# Substitutions in a minibinder against a Moraxella DUF2147 domain-containing protein

Target sequence: MKFATKLMAIGAGVLLSASAMAADPIVGKWKMTEKGEAKAIITISQSGDKFVGVMTKGLTEKAKKTEGRTILTDIQSQGGGKYKGKGEHPTLRIKGTVNITVSGNNLTIKSITGTQTGVRQ

Starting binder: MSEKELQRRSIIRLFRIADKAYEEAAEGNIGAARNYLDKFLSRVDSSSISQEMKDELLEVFRERQEKARNRDELFEIATALYKVLEKYAQ

The two are predicted to dock like this:
Amino acid sequence: MKFATKLMAIGAGVLLSASAMAADPIVGKWKMTEKGEAKAIITISQSGDKFVGVMTKGLTEKAKKTEGRTILTDIQSQGGGKYKGKGEHPTLRIKGTVNITVSGNNLTIKSITGTQTGVRQ
Amino acid sequence: MSEKELQRRSIIRLFRIADKAYEEAAEGNIGAARNYLDKFLSRVDSSSISQEMKDELLEVFRERQEKARNRDELFEIATALYKVLEKYAQ
């Protein structure tokens, strides 16, 4: 029992390390909030050497009208958990600059519209 | 082209200038950001937008006299301009 438990724990640790190197920290699902209210889930995935973000679930009636849209495009890593790219402005339907920071399970999107934060799901 | 369409096109053009000011400020390029804000201001009067909208945009600059000195102040100006543009784009 103790011998088998040690081997299982060691093997699991090695597998977790290999998995951590397989994906960029920005990749995944993020629950976005603004002023304490959950607004949407954004799924960020790799597309070539860049990243894209799709709103995969709206959590407010307004956000549900944006479900399925690609709202983050041309996202490029700048190192140190920082990213730059374009985000769609919902009212004007044009793209503006976004700066994204990922630290652990936290994501911050900064743009001319202000700051939005997300938690990894 | 309708007056509504002309105003929307003017709003989009003004938005792009404000967004460039935001982008330069985010990169730490204070002088470039200020130049884009100057460009924005110079384009307001000639834009096909209502006088009420012009007045609100100009008030953003007047309220922030001598406050375009650093990144945070430039962000505040750009964001305030954006909020006026958004209000009239609805």

Nothing here was measured: all structures and effects on binding are a model's predictions.

## Step 1: D19E

Q: Should I expect D19E to leave predicted binding intact, or change it?

A: Change it, for the worse. In binder helix 1, Asp19 hydrogen-bonds to both the backbone and side chain of target Thr97. Glutamate keeps only the backbone bond, perhaps because it is too long. The starting design remains the incumbent, the design to beat.

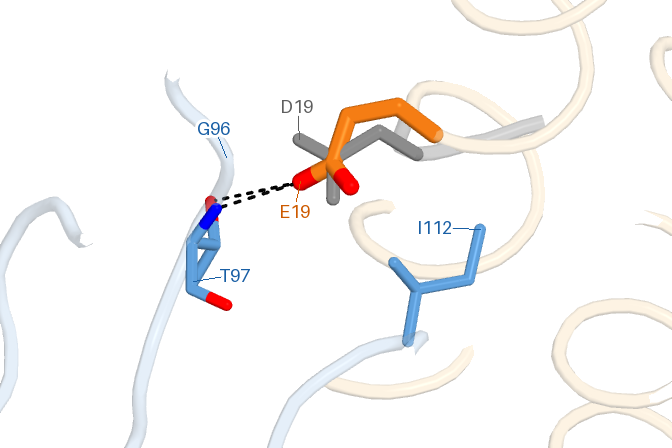
D19E near target Gly96 and Thr97, with the old side chain gray, the new one orange and target residues blue. Dashes in these pictures mark polar contacts in a single prediction; the text follows the consensus of the predictions, so the two can differ.

## Step 2: F15E

Q: What is the predicted verdict on F15E: help, hindrance or neither?

A: A large hindrance. Phe15, in helix 1, lies against target Leu92, Ile94 and Ile112. With glutamate, the model cannot place the binder reliably, probably because a charge suits this greasy patch poorly. The incumbent stays.

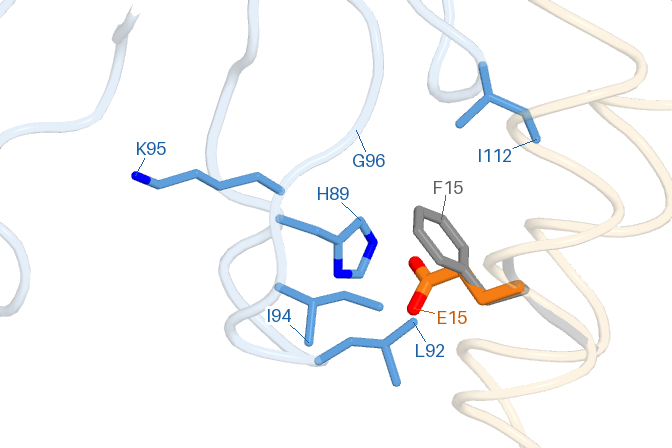
F15E laid onto the earlier pose, near target Leu92, Ile94 and Ile112.

## Step 3: E86I

Q: True or false: E86I would cost the binder some predicted binding.

A: False; it gains. Glu86, in helix 4, touches target Thr91. Isoleucine keeps that contact and adds target His89, which binder Phe15 now reaches too. A nonpolar side chain seems to fit this edge better. E86I is carried forward.

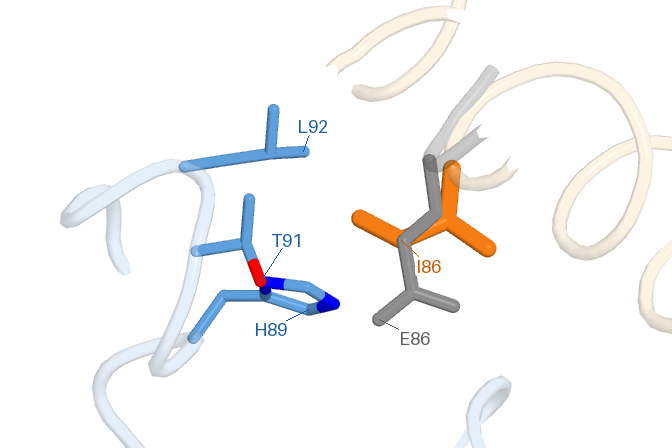
E86I near target His89, Thr91 and Leu92.

## Step 4: Y82I

Q: If we introduce Y82I, should we expect the binder to improve?

A: No, expect a steep decline. Tyr82, in helix 4, hydrogen-bonds to target His89 and rests against it, Ile112 and Thr113. Isoleucine retains only Ile112, apparently lacking the reach to span this surface. Tyrosine stays.

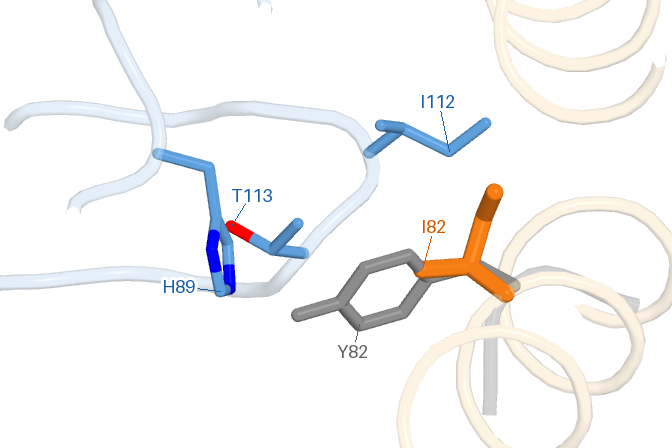
Y82I near target His89, Ile112 and Thr113.

## Step 5: F15S

Q: Would F15S preserve predicted binding, or alter it?

A: Alter it, much for the worse. Phe15 covers target His89, Leu92, Ile94 and Ile112, whereas serine only grazes Ile94. Binder Tyr82 also loses His89. Serine is uncharged, so the missing ring itself seems to matter. The incumbent holds.

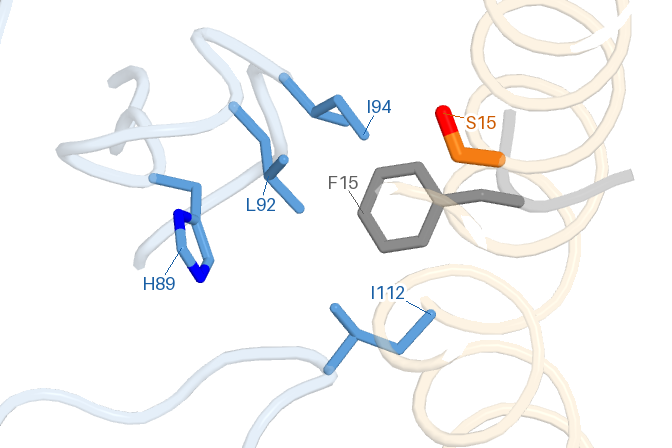
F15S near target His89, Leu92, Ile94 and Ile112.

## Step 6: Y22Q/Y82F

Q: Is Y22Q/Y82F predicted to help, hinder or do neither?

A: Hinder, severely. Tyr22, in helix 1, contacts target Ser111 and Ile112, while Tyr82 hydrogen-bonds to target His89. The pair removes the former's ring and the latter's hydroxyl, and no dependable binding arrangement emerges. Either loss could be responsible. Both tyrosines stay.

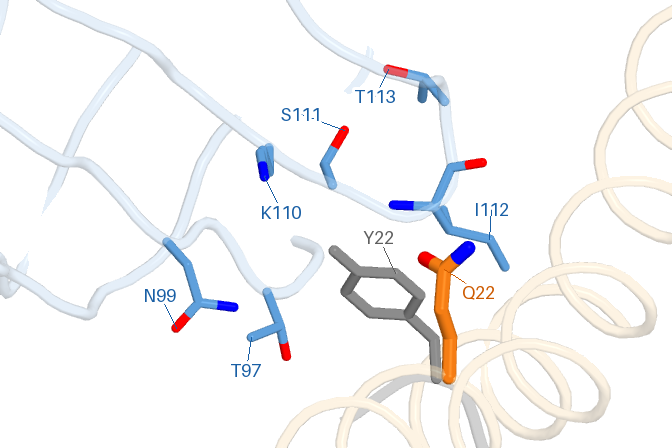
Y22Q laid onto the earlier pose, near target Ser111 and Ile112.

## Step 7: I12K

Q: True or false: I12K would weaken predicted binding.

A: False; it strengthens it. In helix 1, Ile12 touches target Ile94, and lysine reaches Leu92 as well. Its long carbon chain may lie along these residues with the charge left in water. Binder Arg16 gains Ile94, though binder Thr79 loses its hydrogen bond to the target's Ile112 backbone. I12K joins the incumbent.

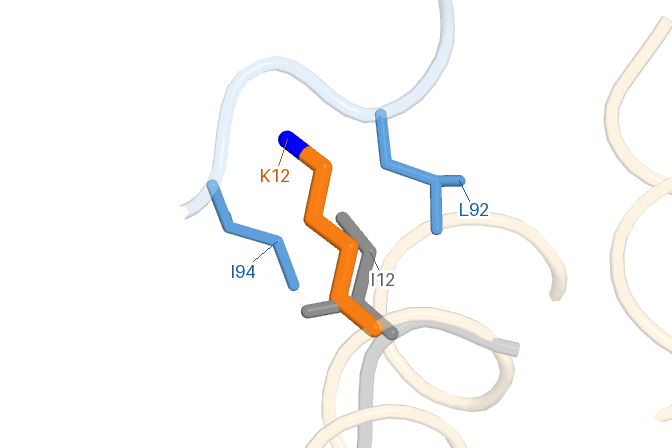
I12K near target Leu92 and Ile94.

## Step 8: D19Q

Q: Should we expect an improvement from D19Q?

A: No, expect a large decline. Asp19 sits against target Gly96 and bonds to Thr97, but with glutamine the model finds no convincing complex. Longer and neutral, it probably cannot reproduce aspartate's close fit to this strand. Aspartate stays.

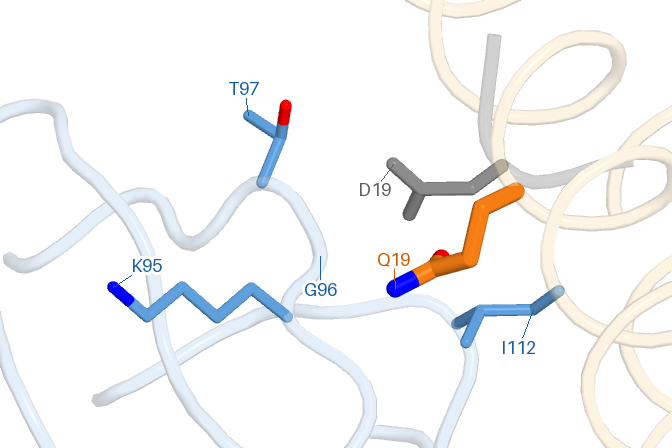
D19Q near target Gly96 and Thr97.

## Step 9: K12I/E27D

Q: Should I expect K12I/E27D to leave binding intact, or change it?

A: Leave it essentially intact. Restoring Ile12 gives up target Leu92, and binder Arg16 loses target Ile94. In helix 1, Asp27 keeps Glu27's salt bridge to target Lys84. The contacts do not explain why undoing I12K costs so little here, so lysine's advantage deserves caution. The incumbent is unchanged.

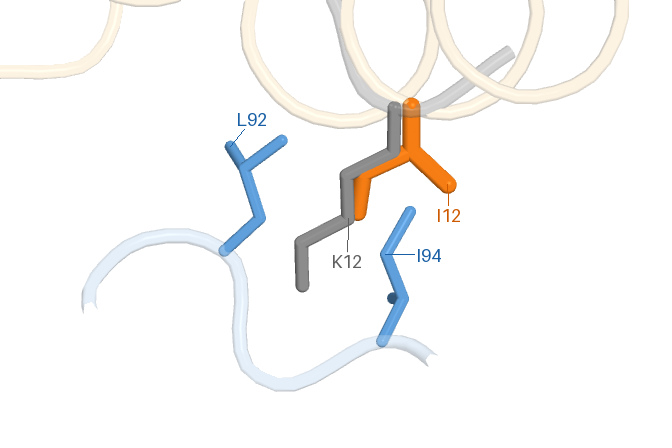
K12I near target Leu92 and Ile94.

## Step 10: D19E

Q: What is the predicted verdict on D19E in the present incumbent?

A: A large hindrance. Glutamate again keeps the backbone bond to target Thr97 but loses the side-chain bond. Binder Glu23 also loses its salt bridge to target Lys84, which may explain the heavier penalty. Asp19 remains.

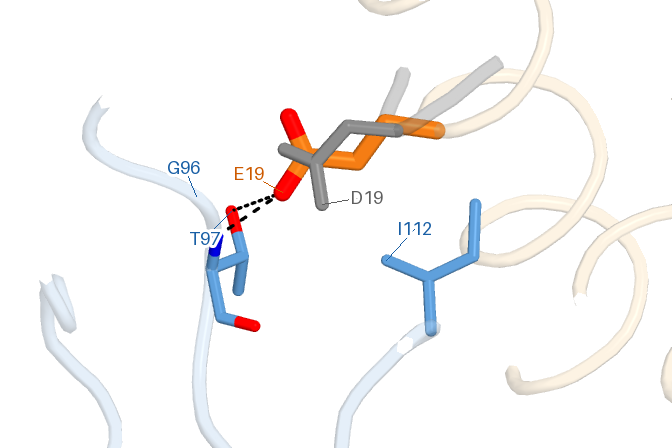
D19E near target Gly96, Thr97 and Ile112.

## Step 11: L6K

Q: True or false: L6K would cost some predicted binding.

A: False; binding is retained. Neither leucine nor lysine makes lasting contact with the target from this spot early in helix 1, which probably explains the indifference. L6K is not adopted.

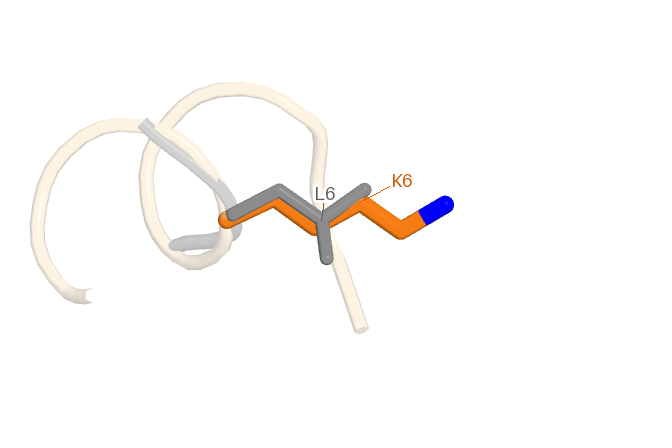
L6K, with no target residue close enough to draw.

## Step 12: Y22W/T79Q

Q: If we introduce Y22W/T79Q, should we expect the binder to improve?

A: Yes, improvement is expected. Trp22 gives up tyrosine's hydrogen bond to the target's Ser111 backbone, but its broader ring adds Thr97, Asn99 and Lys110 while keeping Ser111 and Ile112. In helix 4, Gln79 settles against target Ile112, which threonine only brushed. Wider coverage may explain the gain, though neither substitution can be credited alone. Both are carried forward.

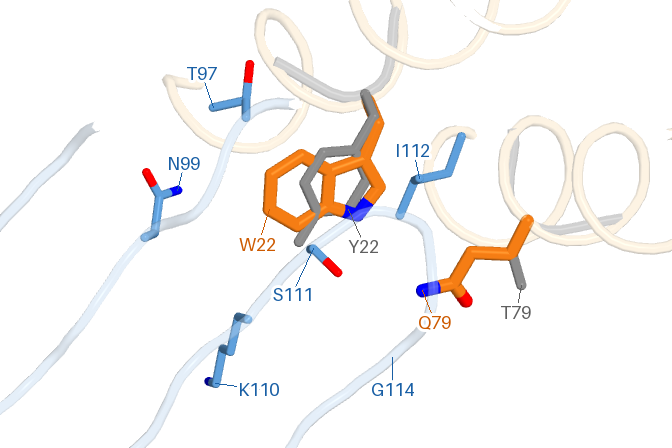
Y22W/T79Q near target Thr97, Asn99, Lys110, Ser111 and Ile112.

## Step 13: E23Y

Q: Would E23Y leave predicted binding as it is, or change it?

A: Change it, for the worse. Glu23, in helix 1, forms a salt bridge with target Lys84 and a hydrogen bond with Thr97. Tyrosine touches both and hydrogen-bonds to Lys84, but loses the charge pairing and the Thr97 bond. Binder Trp22 also loses target Asn99. An acid seems better suited, and Glu23 stays.

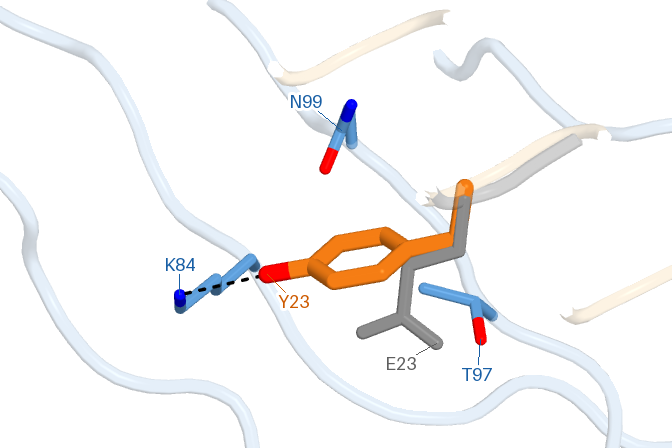
E23Y near target Lys84, Thr97 and Asn99.

## Step 14: F15Y

Q: Is F15Y a predicted help, a hindrance or neither?

A: Neither, really. Tyrosine keeps phenylalanine's contacts with target His89, Leu92, Ile94 and Ile112, losing only Gly96. The ring appears to be what counts, and the hydroxyl gains no bond to the target. The incumbent keeps Phe15.

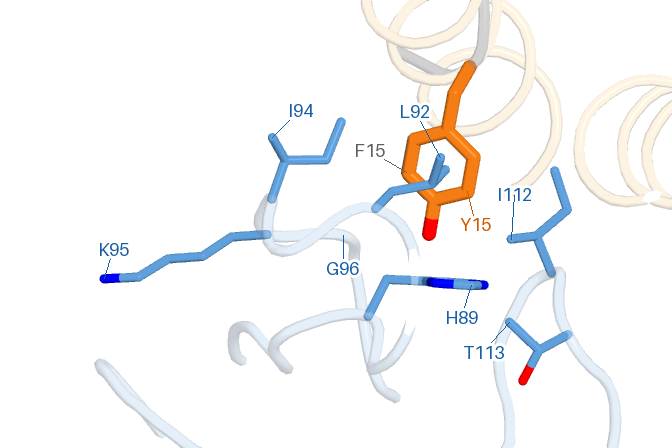
F15Y near target His89, Leu92, Ile94, Gly96 and Ile112.

## Step 15: A78G

Q: True or false: A78G would reduce predicted binding.

A: False; it holds about level. Ala78, in helix 4, meets target Ile112. Glycine scarcely reaches it, and binder Gln79 loses it too, so these contacts seem dispensable. Alanine stays.

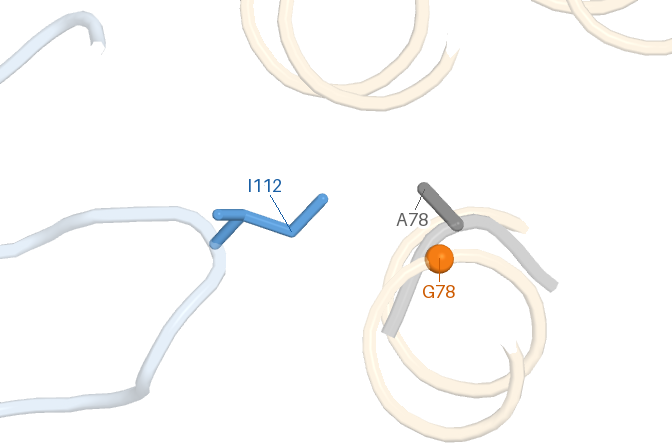
A78G near target Ile112.

## Step 16: E76A

Q: Should we expect E76A to improve the binder?

A: No, expect no meaningful change. Neither glutamate nor alanine engages the target consistently from this helix 4 position, so the charge presumably contributes little. The incumbent stands.

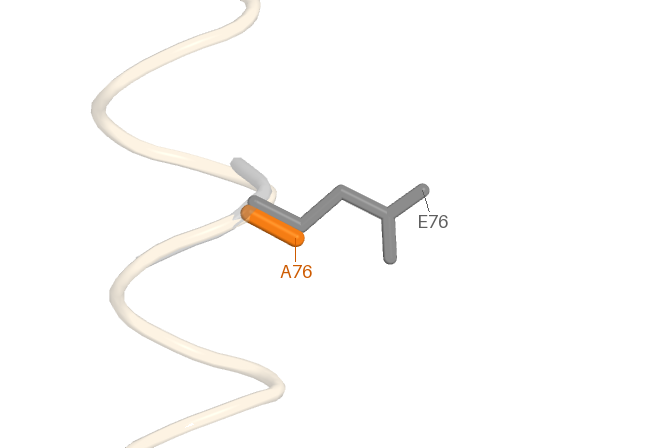
E76A, with no target residue close enough to draw.

## Step 17: E27D

Q: Should I expect E27D alone to leave binding intact, or change it?

A: Leave it intact. The shorter acid still pairs with target Lys84, although binder Glu23 sits less snugly against that residue. Lysine's flexibility may accommodate either length. Glu27 is kept.

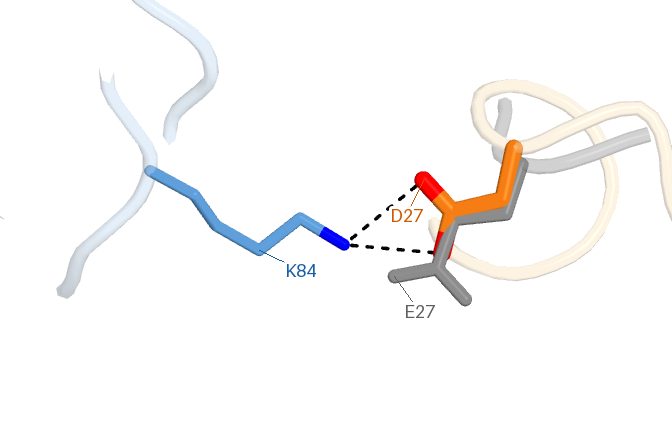
E27D near target Lys84.

## Step 18: A78S

Q: What is the predicted verdict on A78S: help, hindrance or neither?

A: Neither. Serine touches target Ile112 as alanine does, suggesting that this position tolerates a small polar group. The incumbent is unchanged.

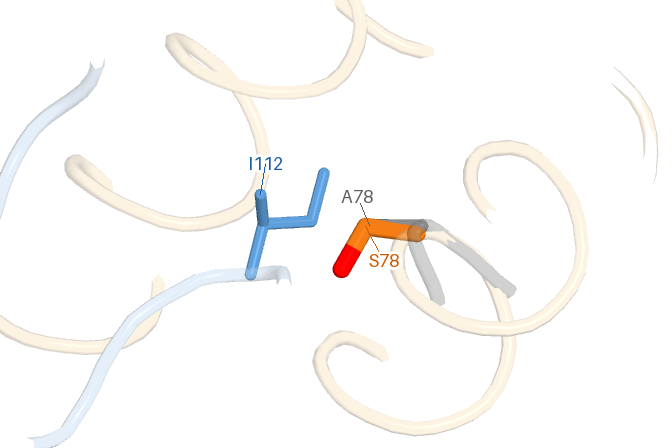
A78S near target Ile112.

## The resulting design

The best design overall carries I12K/Y22W/T79Q/E86I. It is predicted to bind far better than the starting binder, with a confidently modelled interface.

Final sequence: MSEKELQRRSIKRLFRIADKAWEEAAEGNIGAARNYLDKFLSRVDSSSISQEMKDELLEVFRERQEKARNRDELFEIAQALYKVLIKYAQ

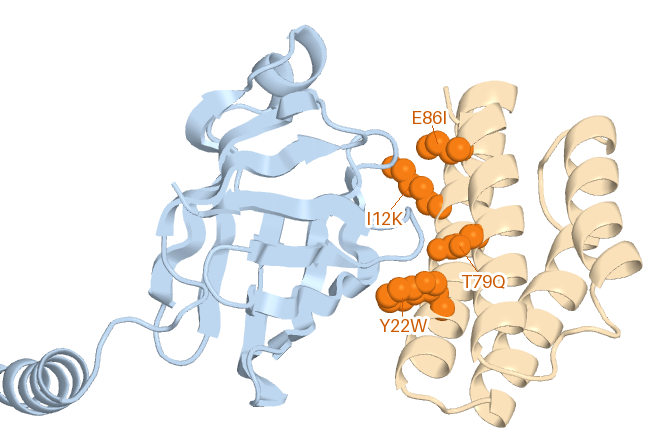
The final complex, with the target pale blue, the binder pale orange and the side chains that differ from the start as orange spheres.

## What this target wants

The predictions favor aromatic rings at the heart of the interface: binder Phe15 or Tyr15 over target Leu92, Ile94 and Ile112, and binder Tyr82 across target His89, Ile112 and Thr113. Binder Trp22, reaching toward target Asn99 and Lys110, is favored in combination with Gln79.

They also favor well-placed acids: binder Asp19 against target Thr97, Glu23 between target Thr97 and Lys84, and either acid at binder position 27 facing Lys84. At the edge, they prefer nonpolar Ile86 beside target His89 and Thr91 and, less certainly, Lys12 beside target Leu92 and Ile94. Binder position 78 accepts any of the small residues tried, while the substitutions at 6 and 76 make little difference.

The predictions argue against an acid or a small polar residue at binder position 15, lengthening Asp19, trading Glu23 for tyrosine, replacing Tyr82 with isoleucine, and combining Y22Q with Y82F.